# Reshaping a minibinder for a (2Fe-2S)-binding protein

The starting design is a 90-residue minibinder that rests its first and fourth helices against a (2Fe-2S)-binding protein from Cyanobacteriota. All structures and outcomes here are computed, and none has been tested by experiment.

Target sequence: MTFQHPSSSPSPSSPSSHPPISPSISLHFPNTDYPAIAVDPHQPLYANLTLHNSPILFGCRTGICGTCLVAATGDMLSADADEQEVLDILAPHCPTVRLACQIHAIGDLTLTPLQQNPS

Starting binder: MKKKVLEAMKRLFRRRAKKIPDLEPKDKEMILAIAEFGIENGDIEEFEKRKNDFMRHHHFKNKDAYRIVISFFRLVYRYLKKKQKHHHHN

Predicted complex (target, then binder):
């Protein structure tokens, strides 16, 4: 397990040469050509997801812009009040919709991007 | 329904921008007016023109101000695109 206690912003300073040691979870992307991927649940999803390995787009990564809107099922923490505020605007009455950049996964997830054309 | 979304947008922006003293009150009002125009009219092209004009002419003193404002405009854009594709149903 690696932890950092500098107060730096979202720029990770740790080398990425370390293989995952802790248990990983699986992310599934049904109805896409992207195979399931194993990720560290203690990292935000965007730390391991790229345009090469995931259909999910990330924008601001701060939970405002809605670029990462997904339908999500599986084992994850509930949206906090800040995230829910954005969800109420973009996806009212859609209980499975989340901002992928704000998801804290507990177990395996199934993710379907809801944003296809950000521009 | 538009009134509720607009008020939620205003509340969200004001809360997120509260920590950024570099945005003058008149700039915050202009940002909110651009969002209000987009939501009231549903005119994505004109909204983007007004947004781009503001972003080009405003002098951002720090990255946090820029990030909050551009993220807010992206939120408005996403709402307008979603409403355009799936308008008034489901």
């Amino acid at each position: 397990m690696t932890f950092q206690h500098p107060s730096s912003s979202p720029s990770p300073s740790s080398p990425s040469s370390h293989p995952p040691i802790s248990p990983s979870i699986s992310l599934h992307f049904p109805n896409t050509d992207y195979p399931a991927i194993a990720v560290d649940p203690h990292q935000p999803l965007y730390a391991n997801l790229t345009l090469h390995n995931s259909p999910i787009l990330f924008g601001c990564r701060t939970g405002i812009c809605g670029t990462c809107l997904v339908a999500a099922t599986g084992d994850m923490l509930s949206a906090d009040a800040d995230e829910q505020e954005v969800l109420d605007i973009l996806a009212p009455h859609c209980p499975t919709v989340r901002l992928a950049c704000q998801i804290h996964a507990i177990g395996d997830l199934t993710l379907t991007p809801l944003q296809q054309n950000p521009s | 329904m538009k009134k509720k979304v607009l008020e939620a947008m205003k509340r969200l922006f004001r809360r997120r921008a509260k920590k950024i003293p570099d945005l003058e009150p008149k700039d915050k009002e202009m940002i909110l007016a651009i969002a209000e125009f987009g939501i009231e009219n549903g005119d994505i092209e004109e909204f983007e023109k007004r947004k781009n004009d503001f972003m080009r002419h405003h002098h951002f003193k720090n990255k946090d101000a820029y990030r909050i404002v551009i993220s807010f405009f992206r939120l408005v854009y996403r709402y307008l695109k979603k409403k355009q594709k799936h308008h008034h149903h489901n």

Binder helix 1 lies along a target helix: A8, M9 and L12 cover the target's E85, V86 and I89, while R11, R15 and R16 reach its acidic D82 and E85. Binder helix 4 meets the target loop spanning C60 to T67, as well as the target's I89, L90 and C-terminal tail. Each step tries one change on the working design, the best version so far.

## Step 1: R15M

With R15M, the binder ends up binding worse in the prediction. R15, on helix 1, forms salt bridges with the target's D82 and E85, whereas the methionine variant cannot be placed reliably. Methionine is long but uncharged, so losing those bridges is the likely cause. R15 stays.

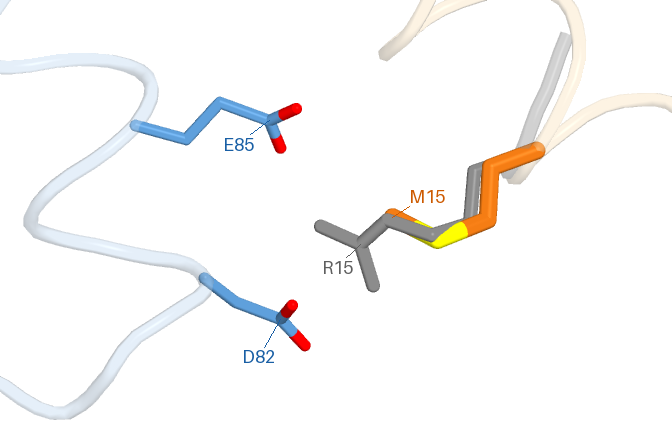
R15M laid onto the earlier pose, with the old side chain gray, the new one orange, and target D82 and E85 blue. The close-ups each come from a single predicted structure, whose polar contacts are dashed; the text counts only contacts that most of the models share.

## Step 2: I68K

Introduced into helix 4, I68K lowers the predicted affinity. Isoleucine only grazes the target's I64, and the lysine variant's position is uncertain, so the contacts offer little explanation. The change is dropped.

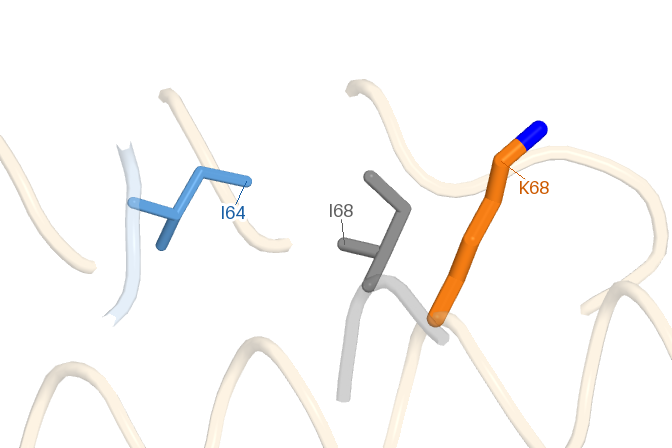
I68K overlaid on the earlier pose, with target I64.

## Step 3: S71Y

Predicted affinity goes down with S71Y. The small serine on helix 4 sits against the target's C60 and I64, and with tyrosine no dependable binding arrangement emerges. The ring may be too bulky to fit beside this loop, and it is not kept.

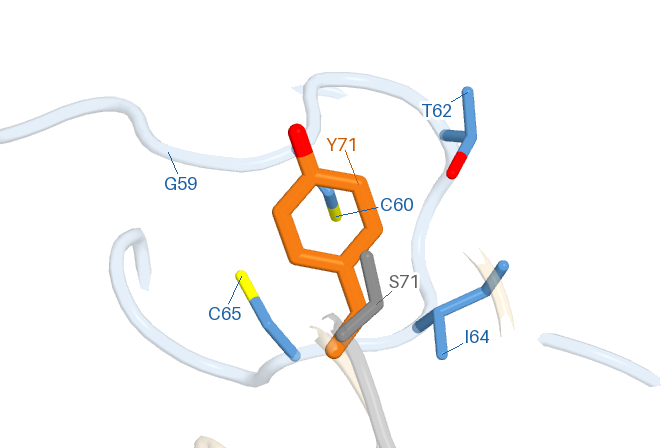
S71Y with target G59, C60, T62, I64 and C65.

## Step 4: S71A

S71A is predicted to enhance affinity. Alanine touches the same target residues as serine, C60 and I64. It stays small while shedding a hydroxyl, which probably suits close packing against these largely nonpolar neighbours. S71A enters the working design.

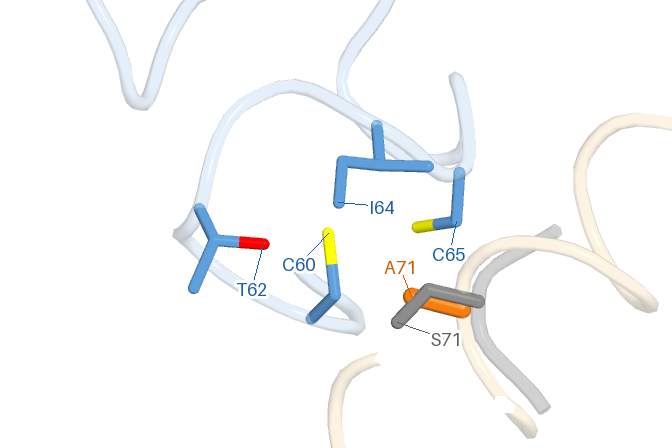
S71A with target C60, T62, I64 and C65.

## Step 5: L12R

According to the prediction, L12R makes the binder far worse at holding the target. Leucine on helix 1 lies against the target's E85. An arginine might seem a natural partner for that acid, but the variant has no trustworthy placement. The site may need leucine's compact, nonpolar shape, and L12 remains.

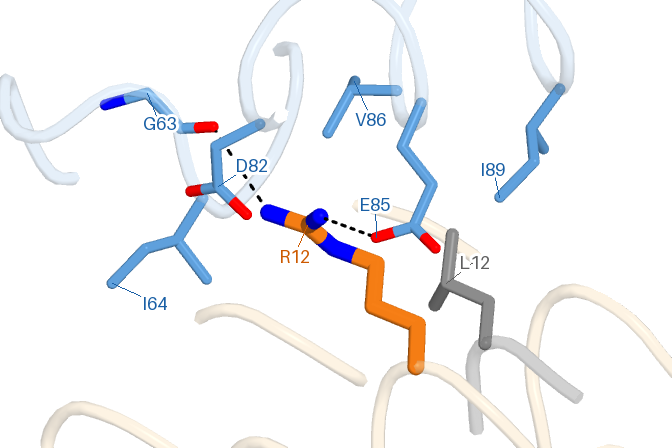
L12R with target I64, D82, E85, V86 and I89.

## Step 6: K82I

As for K82I, the modelled binder ends up binding far better. The binder's K82, on helix 4, hydrogen-bonds to the backbone of the target's L90. Isoleucine packs against that leucine instead, plausibly burying more hydrophobic surface.

Other contacts shift too. Binder L75 trades target I89 for C65, binder R78 gains packing with L90 but loses its hydrogen bond to target T67, and binder R16 releases the backbone of target T62. K82I joins S71A in the working design.

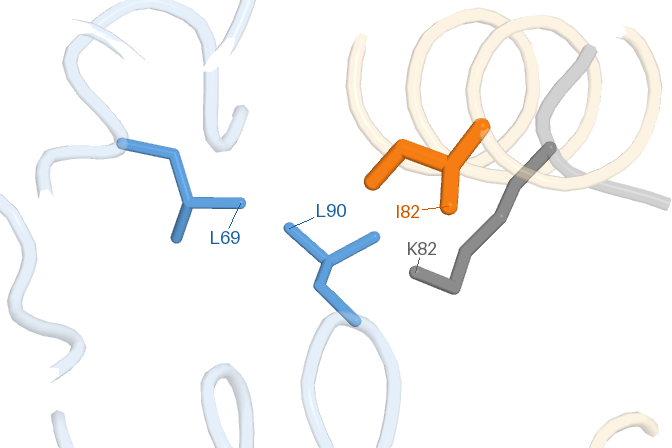
K82I with target L69 and L90.

## Step 7: L12H

Putting L12H into the binder severely compromises predicted affinity. Histidine contacts the target's I64 and V86 where leucine met E85. Nearby, binder R16 loses its hold on target D82 and bonds to the T62 backbone, while binder R11 gains a salt bridge to E85. A polar ring may disturb the seating of helix 1 more than the new contacts can repay. Leucine is retained.

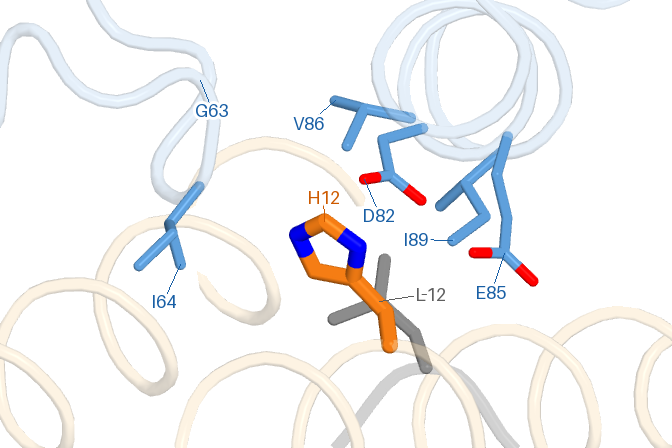
L12H with target I64, D82, E85, V86 and I89.

## Step 8: R11K

Predicted affinity stays about level with R11K. In the working design, R11 on helix 1 only brushes the target's E85, and lysine does the same while preserving the positive charge. With no clear gain, R11 stays.

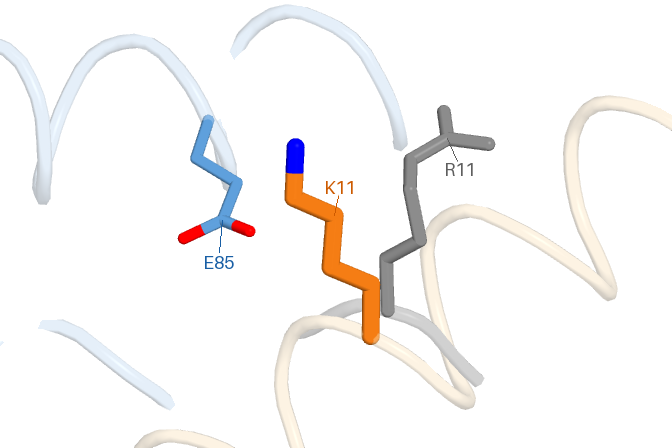
R11K with target E85.

## Step 9: R11Y

R11Y is predicted to reduce affinity sharply. Tyrosine, like arginine, makes only marginal contact with the target's E85, so direct contacts do not explain the drop. Since lysine is tolerated, a flexible, positive side chain may matter near this acidic patch. The change is discarded.

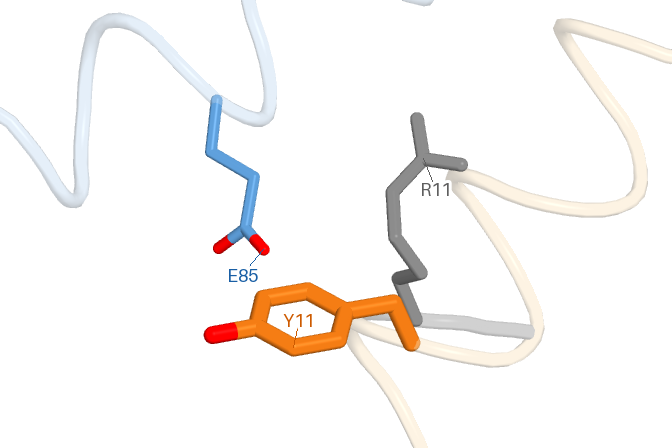
R11Y with target E85.

## Step 10: L12F

In the prediction, L12F leaves the binder much less able to hold the target. Leucine's packing against target E85 gives way to a poorly defined complex. Phenylalanine is hydrophobic, yet it suffers as arginine and histidine do, suggesting that shape matters here. L12 stays.

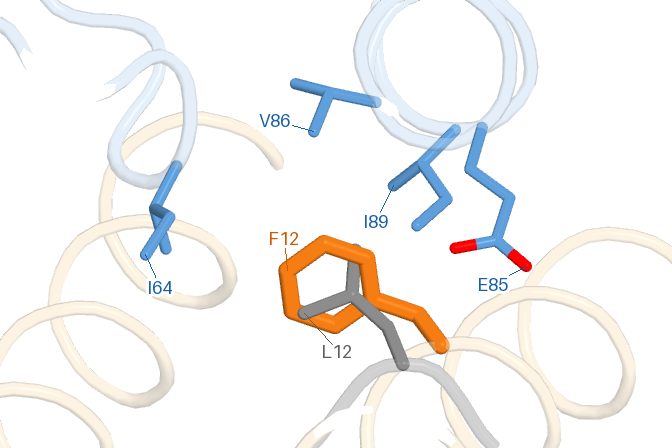
L12F with target I64, E85, V86 and I89.

## Step 11: A8F

With A8F, the binder is expected to bind far worse. Alanine on helix 1 sits directly against the target's I89, and the phenylalanine variant finds no convincing fit. A large ring probably crowds a spot where the two helices approach closely. A8 is kept.

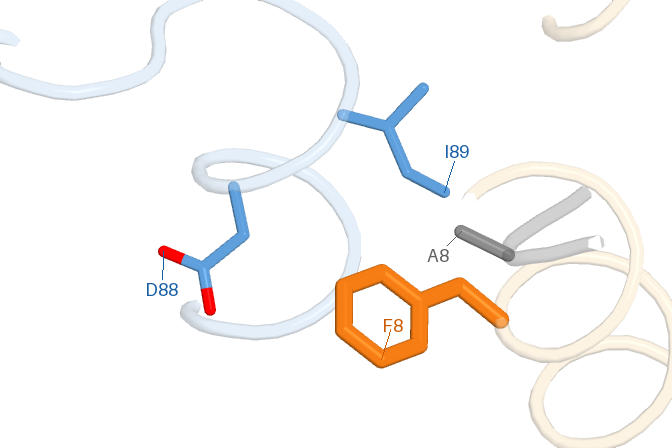
A8F with target D88 and I89.

## Step 12: R16T

Introduced into helix 1, R16T weakens predicted affinity. Arginine packs against the target's I64 and D82, hydrogen-bonds to the D82 backbone and forms a salt bridge with E85. Threonine keeps only I64.

Binder R11 picks up a bridge to E85, and binder R15 gains packing with D82, but these apparently cannot replace the reach and charge of R16. The arginine remains.

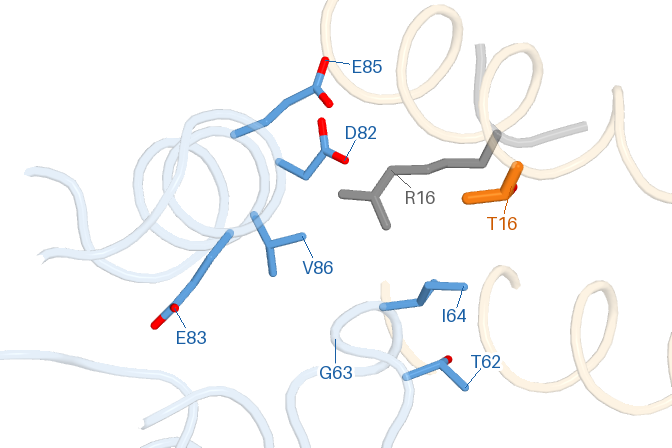
R16T with target T62, I64, D82, E85 and V86.

## Step 13: R78N

R78N comes out of the calculation as affinity-enhancing. Arginine on helix 4 rests against the target's L90 and Q115. The shorter asparagine instead hydrogen-bonds to the backbone of target C65 and to T67. Its neutral amide, able to both donate and accept hydrogen bonds, seems well matched to this loop. R78N is carried forward with S71A and K82I.

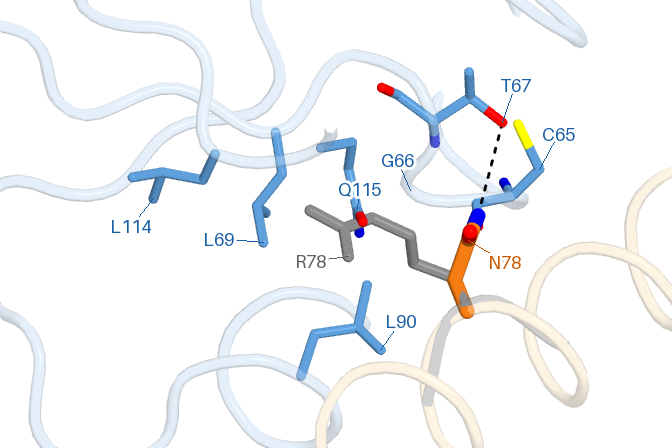
R78N with target C65, G66, T67, L90 and Q115.

## Step 14: N78D

According to the prediction, N78D greatly loosens the binder's hold. In place of asparagine's bonds, aspartate hydrogen-bonds to the backbones of target G66 and T67 and to Q115, and packs against G66. Binder residues 78 and L75 both lose contact with target C65.

Aspartate is about the same size as asparagine but lacks its side-chain donor, and its charge may be costly to bury. N78 stays.

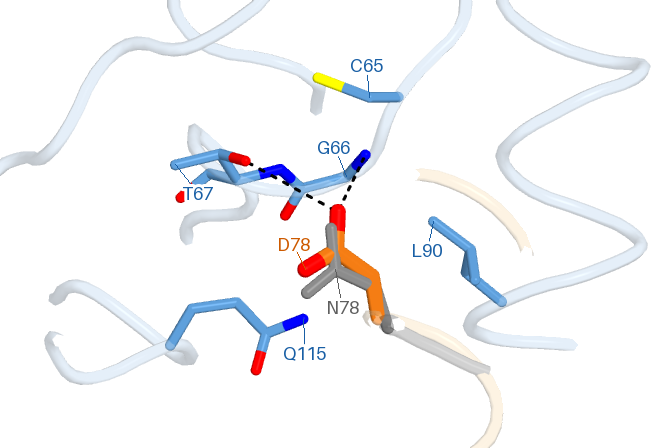
N78D with target C65, G66, T67, L90 and Q115.

## Step 15: I39V

As for I39V, predicted binding ends up about as good as before. This position is on binder helix 2, where neither side chain makes lasting contact with the target. Trimming one carbon there appears harmless, but the change is not adopted.

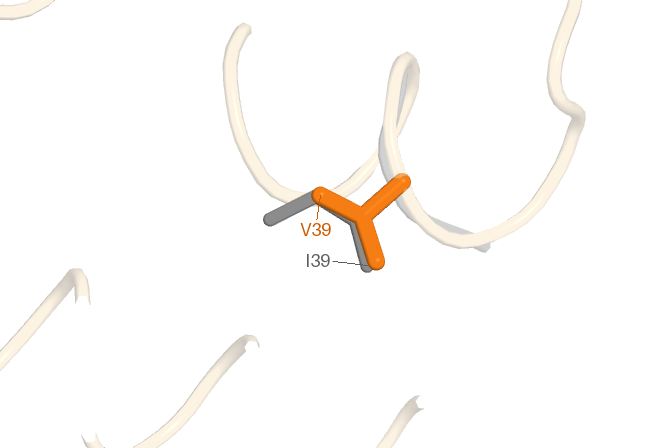
I39V, with no target residue close enough to draw.

## Step 16: M9I

Placed in helix 1, M9I leaves predicted affinity essentially unchanged. Methionine and isoleucine both lean on the target's I89, suggesting that either hydrophobic side chain can cover it. Binder N78 gains a hydrogen bond to target Q115 without a clear overall benefit, so M9 remains.

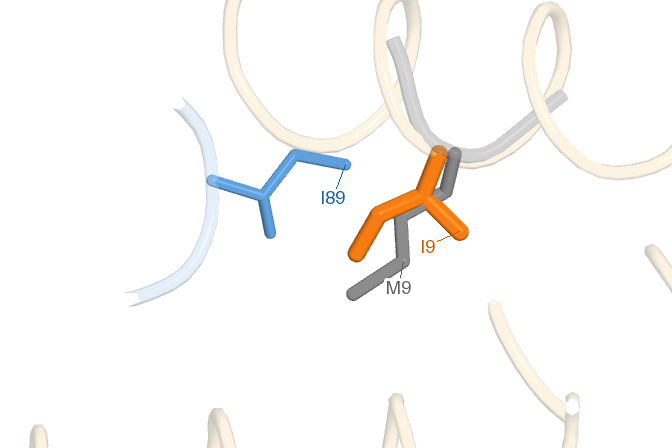
M9I with target I89.

## The final design: S71A/R78N/K82I

The best design overall carries S71A/R78N/K82I, all on helix 4. It is predicted to bind far better than the starting design, and its interface is modelled with confidence.

Final binder: MKKKVLEAMKRLFRRRAKKIPDLEPKDKEMILAIAEFGIENGDIEEFEKRKNDFMRHHHFKNKDAYRIVIAFFRLVYNYLKIKQKHHHHN

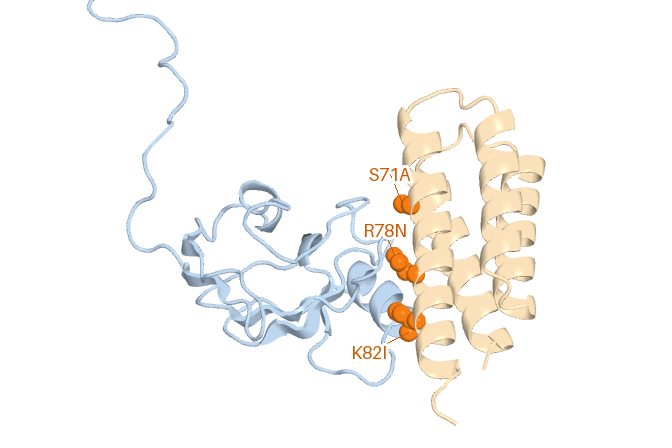
The final complex, with the target pale blue, the binder pale orange and the side chains changed by S71A/R78N/K82I as orange spheres.

## What this target wants from a binder

Along the target's helix, the predictions favor long, positive side chains beside snug nonpolar ones. Binder R15 pairs with target D82 and E85, and binder R16 spans target I64 and D82. Position 11 accepts arginine or lysine. Leucine is preferred at 12, while target I89 is well served by a small alanine at 8 and methionine or isoleucine at 9.

On binder helix 4, the predictions favor alanine at 71 against target C60 and I64, a neutral amide at 78 to bond with the C65 backbone and T67, and a hydrophobic isoleucine at 82 against L90. Binder R74 and L75 add packing around target C65, though neither is varied here.

The same predictions argue against aromatic rings at binder positions 8, 11, 12 and 71, arginine at 12, lysine at 68, aspartate at 78, and uncharged replacements for R15 or R16. Extra hydrogen bonds or extra bulk are no guarantee of progress: the favored side chains appear to match both the space and the chemistry of the patch they face.